An arginine, one of an adjacent pair in a surface loop, marks the site addressed here on a bacterial GFA family protein. The binder is a helical minibinder of 66 residues.

Target sequence: MTQTHYIARCHCGGVQLALTFPEGVNNVRRCDCSMCRRRGAPVASVSLANLKLVSGAELTSCYQFNTHTAKHYFCSRCGIYTHHQRRSNPEEYGVNLGCIDDLDPFTFKDAPVMDGINHPADREAS

Starting binder: MSYKEQIEIIDYIMKFLWPIKRRLKEELRKRGGESKELKKMINRVMFMQEYLEAIEDNLDYKLMLQ

Co-folded model of the target and the binder:
Amino acid sequence: MTQTHYIARCHCGGVQLALTFPEGVNNVRRCDCSMCRRRGAPVASVSLANLKLVSGAELTSCYQFNTHTAKHYFCSRCGIYTHHQRRSNPEEYGVNLGCIDDLDPFTFKDAPVMDGINHPADREAS
Amino acid sequence: MSYKEQIEIIDYIMKFLWPIKRRLKEELRKRGGESKELKKMINRVMFMQEYLEAIEDNLDYKLMLQ
């Protein structure tokens, strides 16, 4: 039986999200882009309808930089990044799986790293 | 090509990828979720999106620091 419903929360508990992963948590990944390398979080995606801000709207802050390629949401009280939405993929949220108490984020050791530092064409076949 | 021009190109590419992924997911749903080939295609589109998003973020960060 695969769990599909989760609660994510920041560290202080003020920001809480209700999440639905219709097929369970899948396609877990990490990324080394400028924001992700500073956060270190394993991420999975949900559709817009499958993320609900249950509480903490007044504590949910949004960071964007320069040309606003993404909206990065975090708790203004404790600083914990909870979710983000990219301009280039507007129908989904990325979610910090470290915010889900029912998941151990250290079990995602095989999650692929999306390498945004070197152009993919610059890599040699391994 | 400037960082700004590269970001614009990535934005154009990404505008095609998410509706393609949506169409592939709809086709998979019509088949009851039972197609290894459609699942592979959807996964490949997902990885293309993720790599391009990471590249775009880094280009935009470099532009910000100029």

In the starting model, the target's paired arginines, Arg86 and Arg87, form salt bridges with the binder. Binder helix 1 follows the target from Arg87 to Glu92, while helix 2 reaches target Arg29, Ser34, Phe65 and Met114. All structures and binding effects here are computed, and only experiments could confirm them. Each mutant is built on and compared with the running best, initially the starting binder.

Problem: What does D57N do in binder helix 2?

Solution: The mutant ranks worse. Asp57 hydrogen-bonds to target Ser34, including its backbone, whereas Asn57 only rests against target Cys33. A carboxylate is probably the better acceptor for this loop.

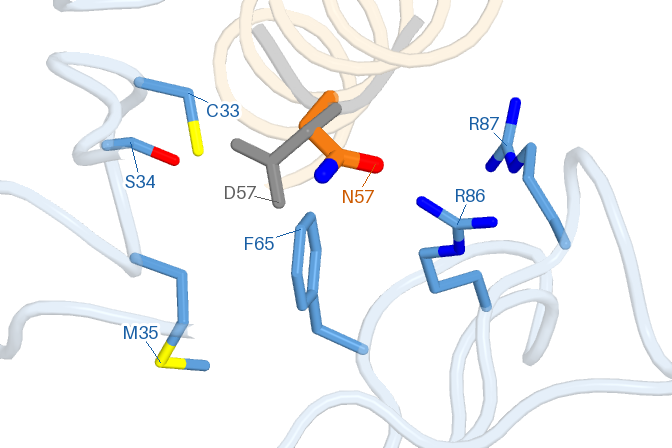
D57N, with the old side chain gray, the new one orange, and target residues including Cys33 and Ser34 blue. In every panel, a dashed line is a polar contact in that particular model; the text counts only contacts that most of the models share.

Problem: How does M46D+E50L+E56L fare in helix 2?

Solution: The modelled interface improves, and this becomes the running best. Met46 lay against target Asn27 and Arg29; Asp46 instead pairs with target Arg86, despite nearby target Glu92. Leu50 gives up a salt bridge to target Arg29 but touches Arg29, Arg86 and Met114. Leu56 leans on target Arg87, formerly the charge partner of Glu56. No swap can be credited separately.

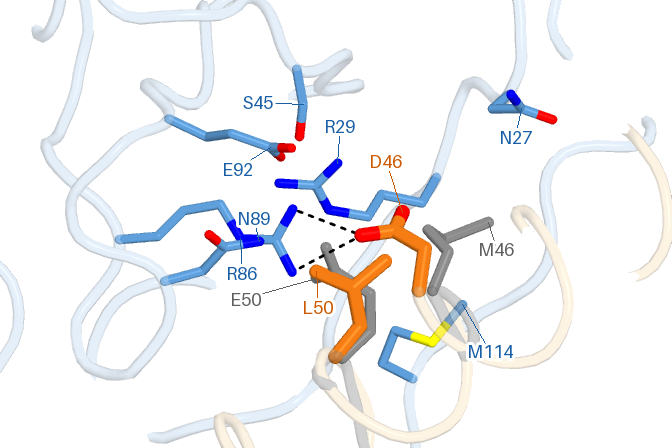
E50L and M46D among target Asn27, Arg29, Arg86, Glu92 and Met114.

Problem: What follows when L50D puts an acid back at this position?

Solution: Predicted binding is weaker. Asp50 forms salt bridges with target Arg29 and Arg86, yet loses leucine's close fit against Arg86. Covering the arginines' hydrocarbon stems seems to matter more here than pairing their charges.

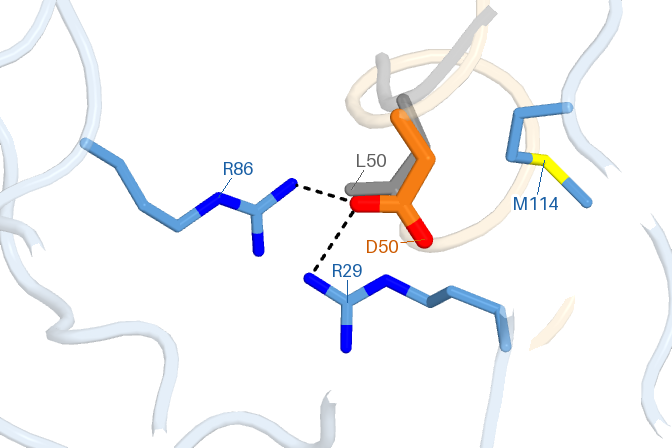
L50D with target Arg29, Arg86 and Met114.

Problem: Does F47M in helix 2 change the ranking?

Solution: The swap is predicted to be neutral, and Phe47 stays. Either side chain lies against target Pro112 and Met114, suggesting that this nonpolar patch does not require a ring.

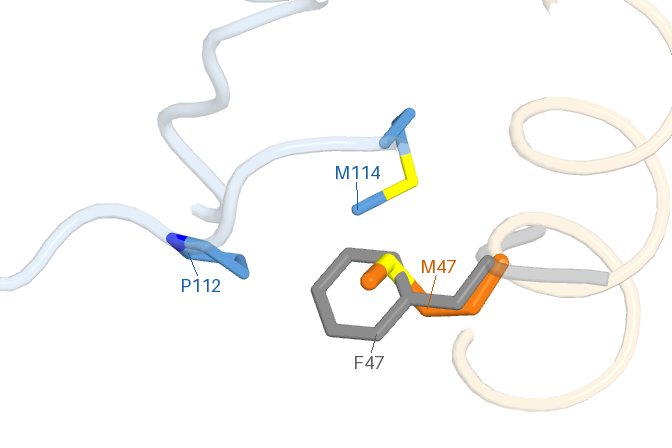
F47M beside target Pro112 and Met114.

Problem: What comes of I7D+M14L+A54V, spanning both helices?

Solution: The mutant ranks far worse. Asp7 turns a marginal contact with target Arg87 into a salt bridge, and Leu14 meets target Ser88 as methionine did. Ala54 touched only target Met114, while Val54 also reaches Cys31, Cys33 and Gly116. Binder Ile55 and Asn58 lose contacts there, so crowding is plausible, though the swaps are not separated.

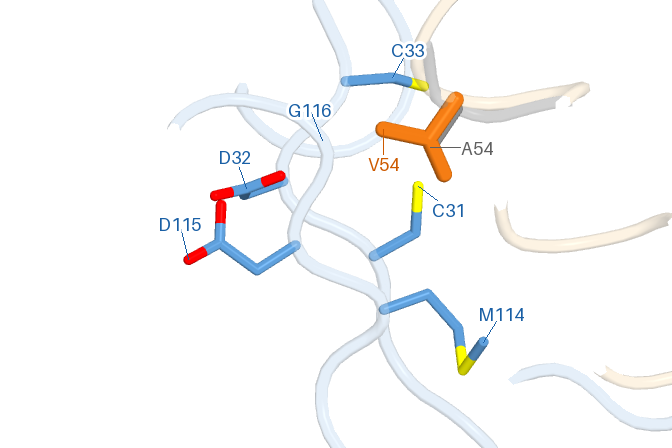
A54V amid target Cys31, Cys33, Met114 and Gly116.

Problem: How does L56Q compare with the running best?

Solution: It is expected to hurt. Gln56 stays against target Arg87 and adds a hydrogen bond, but that arginine exchanges its salt bridge with binder Asp11 for one with Asp57. Leucine may hold it in a more useful position.

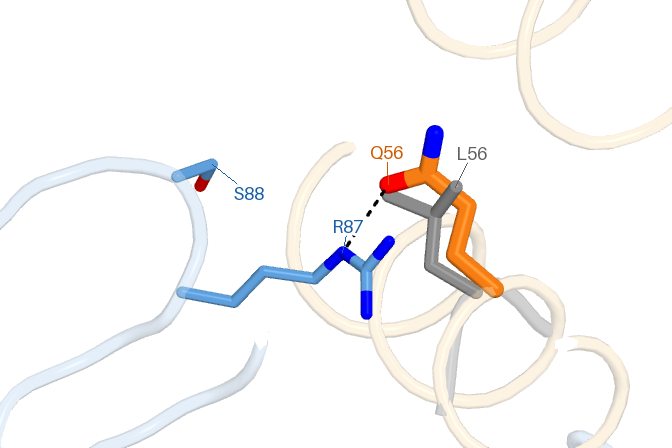
L56Q near target Arg87 and Ser88.

Problem: What is the effect of Y51H in helix 2?

Solution: The ranking is about the same, and Tyr51 is retained. Tyrosine touches target Met114 and Asp115, histidine only Asp115, so the extra reach appears dispensable.

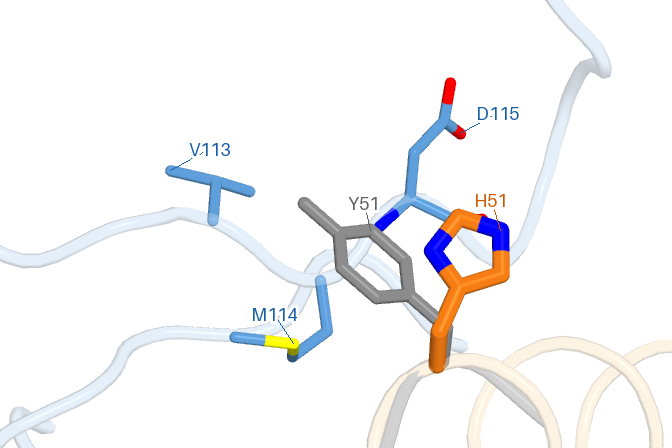
Y51H alongside target Val113, Met114 and Asp115.

Problem: Where does Q49L, also in helix 2, rank?

Solution: It ranks better and is carried forward. Gln49 grazes target Arg86 and Asn89, and Leu49 merely grazes Arg86, so direct contacts explain little. Binder Trp18 gains a hydrogen bond to the backbone of target Arg87, hinting that leucine helps seat the tryptophan.

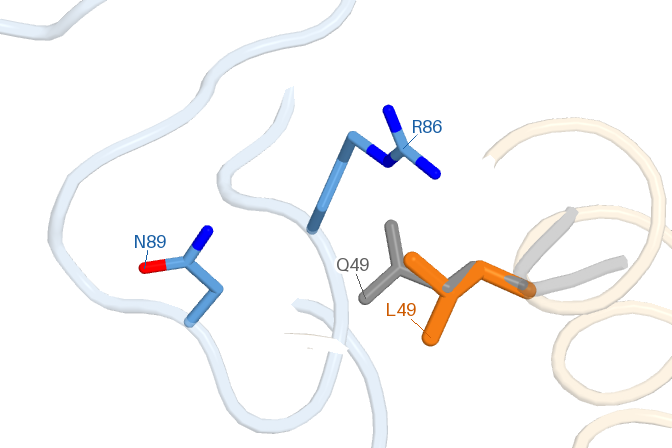
Q49L near target Arg86 and Asn89.

Problem: What happens with K21Y in helix 1?

Solution: The modelled interface deteriorates. Lys21 forms a salt bridge with target Glu92, albeit near the positive Arg86, whereas Tyr21 only skims Asn89 and Glu92. Binder Trp18 also loses its hydrogen bond. The charge pair apparently outweighs the repulsion.

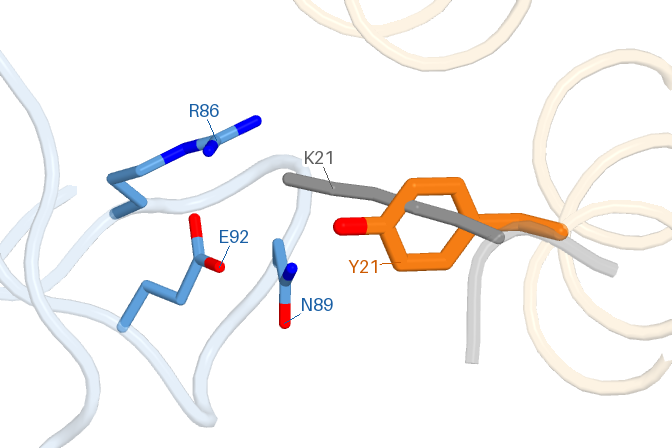
K21Y with target Arg86, Asn89 and Glu92.

Problem: How does L28R, farther along helix 1, affect the prediction?

Solution: Predicted binding is stronger, making this the running best. Leu28 had no lasting contact with the target, but Arg28 reaches target Glu23. The new salt bridge, gained without disturbing other contacts, probably explains the benefit.

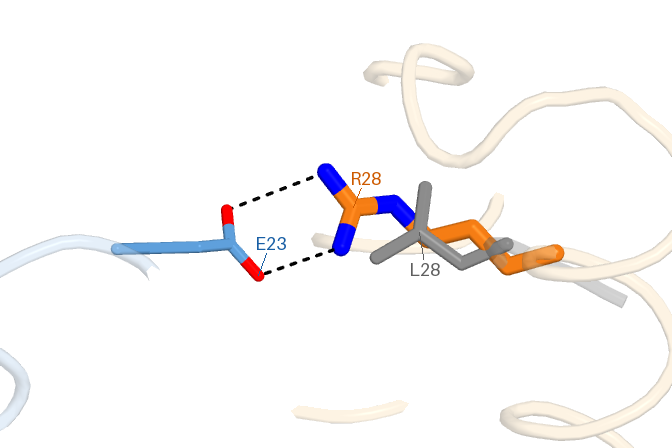
L28R and target Glu23.

Problem: With binder Arg28 in place, what does K21Y do?

Solution: It ranks far worse. Tyr21 now hydrogen-bonds to target Asn89 and Glu92, but the salt bridge is again gone, and binder Trp18 loses its hold on target Arg86, Arg87 and Ser88. The added ring may displace the tryptophan.

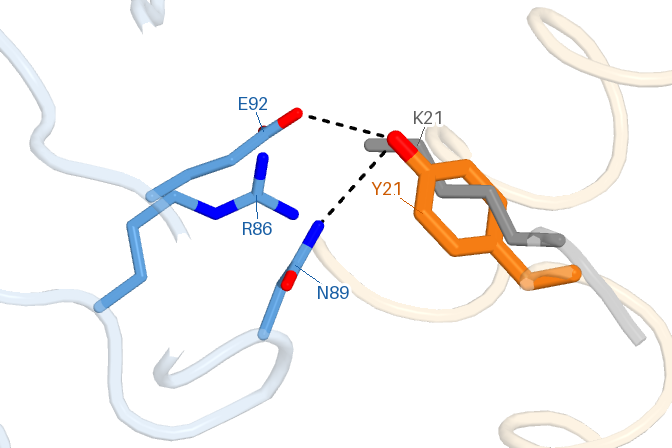
K21Y beside target Arg86, Asn89 and Glu92.

Problem: How does D57N fare on the present running best?

Solution: It is again predicted to be deleterious. Asn57 remains against target Cys33 and Phe65 but trades the hydrogen bonds to Ser34 for one to Arg87. Seeing the same loss in both backgrounds supports a role for target Ser34.

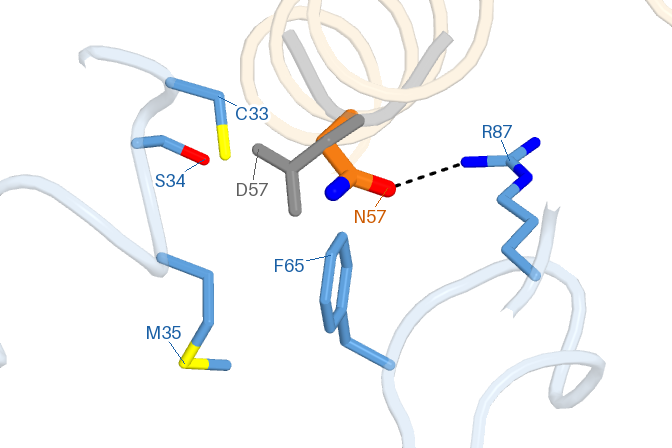
D57N among target Cys33, Ser34, Phe65 and Arg87.

Problem: What does the charge reversal R44E do in helix 2?

Solution: The mutant ranks worse. Neither side chain keeps contact with the target, so the cause is unclear, although binder Trp18 loses its hydrogen bond to the target backbone.

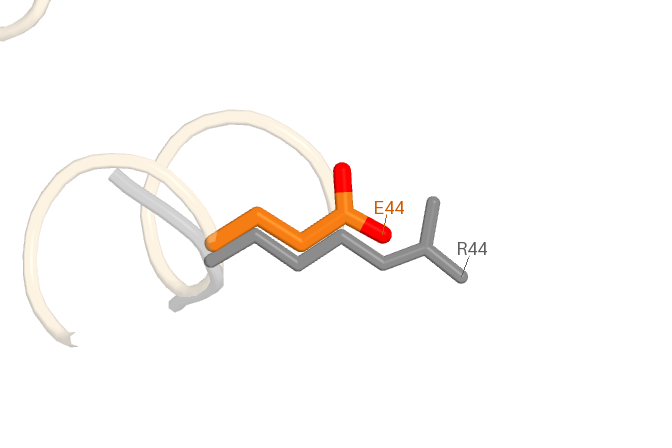
R44E, with no target residue close enough to draw.

Problem: Is L56R expected to help or hurt?

Solution: It is expected to hurt. Like leucine, Arg56 lies along target Arg87, but it brings positive charges together, and binder Asp60 loses its salt bridge to that arginine. With the glutamine result, this points to a nonpolar preference.

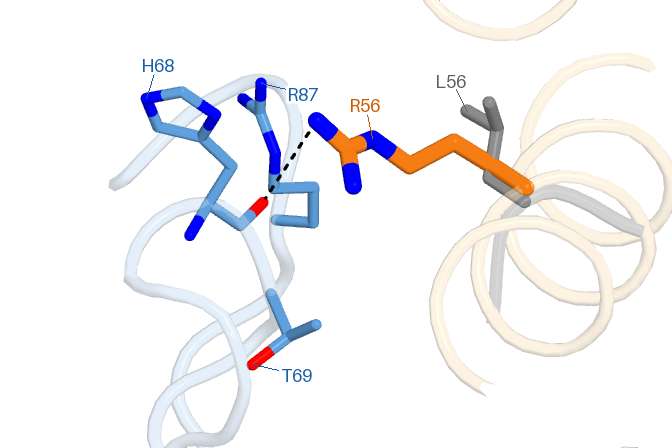
L56R near target His68, Thr69 and Arg87.

Problem: What results from W18L+R44E+L63D?

Solution: Predicted binding is much weaker. Trp18 spreads across target Arg86, Ser88, Asn89 and Glu92 and bonds to the Arg87 backbone; Leu18 reaches only Asn89. Binder position 44 stays clear of the target, and position 63 just brushes target Asn66 either way. Losing the indole is a likely contributor, but R44E already ranks worse alone.

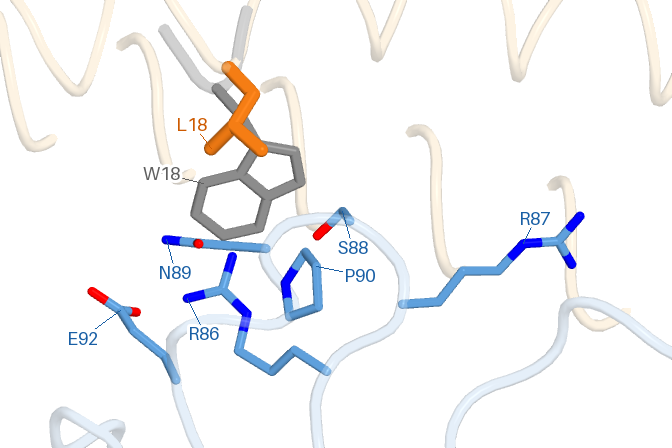
W18L against the target stretch from Arg86 to Pro90, with Glu92.

Problem: And how does W18L+F47M+N58E rank?

Solution: It ranks far worse. Leu18 again keeps only target Asn89, while Met47 preserves the contacts of Phe47. Asn58 touched target Cys33 and bonded to the backbones of Ser34 and Gly116; Glu58, whose carboxylate cannot donate hydrogen bonds, lies against Ile117 instead. Since F47M was neutral earlier, suspicion falls on either or both of the other swaps.

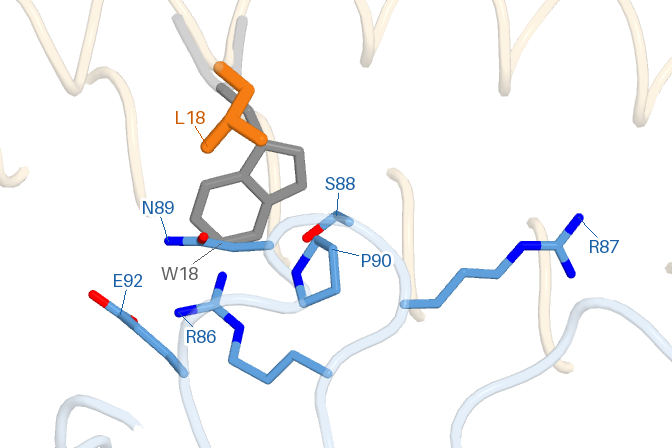
W18L with target Arg86, Arg87, Ser88, Asn89 and Glu92.

Problem: What does L49F bring?

Solution: The modelled interface deteriorates sharply. Leu49 hardly met the target, whereas Phe49 settles on target Ser88, and binder Trp18 loses its contacts from Arg86 to Ser88. The two rings seem to compete for space that leucine leaves free.

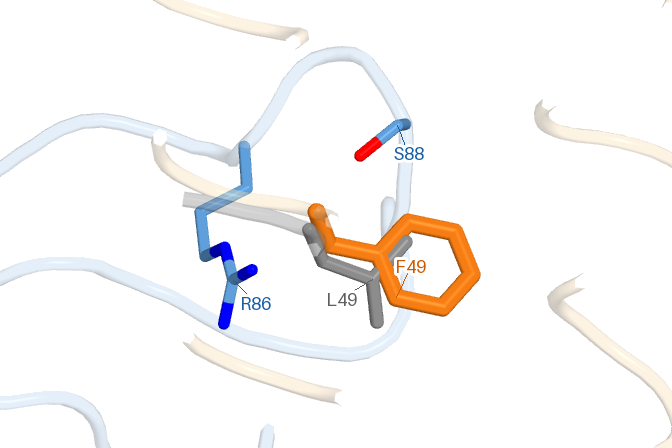
L49F near target Arg86 and Ser88.

Problem: How does D60N, late in helix 2, compare?

Solution: Predicted binding weakens. Asn60 keeps the hydrogen bond to target Asn66 and the contact with Thr69, but loses the salt bridge to Arg87 and the contact with Phe65. As the side chains are similar in shape, charge is the likely difference.

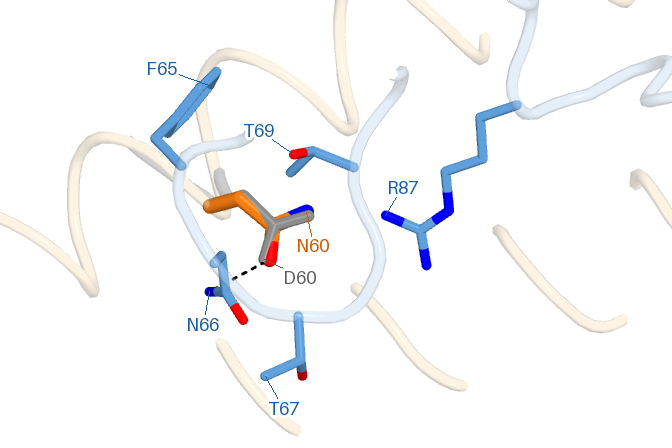
D60N among target Phe65, Asn66, Thr69 and Arg87.

Problem: What is the outcome of A54Y?

Solution: The swap is predicted to be deleterious. Where alanine met only target Met114, Tyr54 touches Cys31 through Cys33 and Met114 through Gly116, bonding to the Asp115 backbone. However, binder Tyr51, Glu53 and Ile55 all lose contacts, suggesting that bulk here props the helix away from the target.

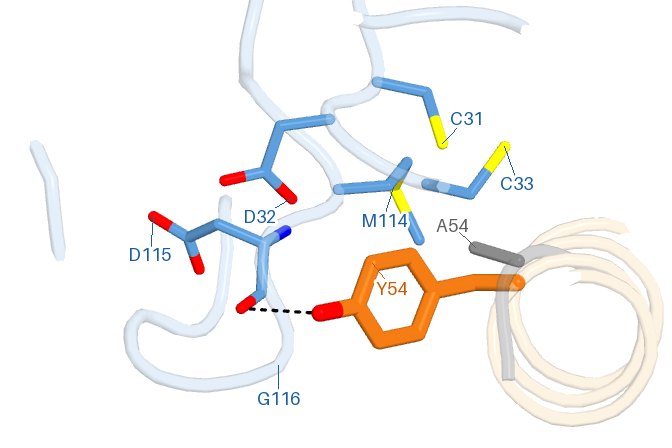
A54Y with target Cys31 to Cys33 and Met114 to Gly116.

The best design overall carries L28R+M46D+Q49L+E50L+E56L. It ranks far better than the start, and its interface is predicted with confidence.

Final binder: MSYKEQIEIIDYIMKFLWPIKRRLKEERRKRGGESKELKKMINRVDFMLLYLEAILDNLDYKLMLQ

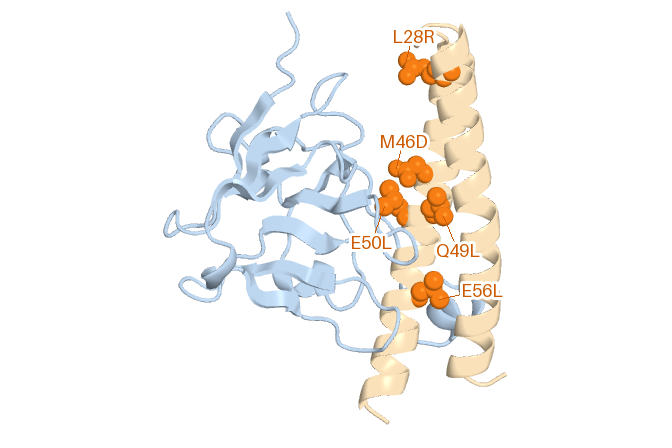
The final complex, with the target pale blue, the binder pale orange and side chains that differ from the start as orange spheres.

Against this target, the predictions favor a binder that surrounds the paired arginines with both nonpolar and acidic side chains. Leucines at binder positions 50 and 56 lie against them, while Asp11, Asp46, Glu53 and Asp60 supply opposite charges. On helix 1, the favored arrangement has Trp18 across the arginine loop, Lys21 facing target Glu92 and Arg28 facing target Glu23. On helix 2, it has leucine at 49, Asp57 and Asn58 hydrogen-bonding to target Ser34, and a small residue at 54. Position 47 accepts phenylalanine or methionine, and 51 tyrosine or histidine.

The predictions disfavor amides in place of binder Asp57 or Asp60, aspartate at 50, glutamine or arginine at 56, glutamate at 44, and aromatic rings at 21, 49 or 54. Several of these swaps make new contacts and still rank worse, so each gain should be weighed against what the neighboring residues lose.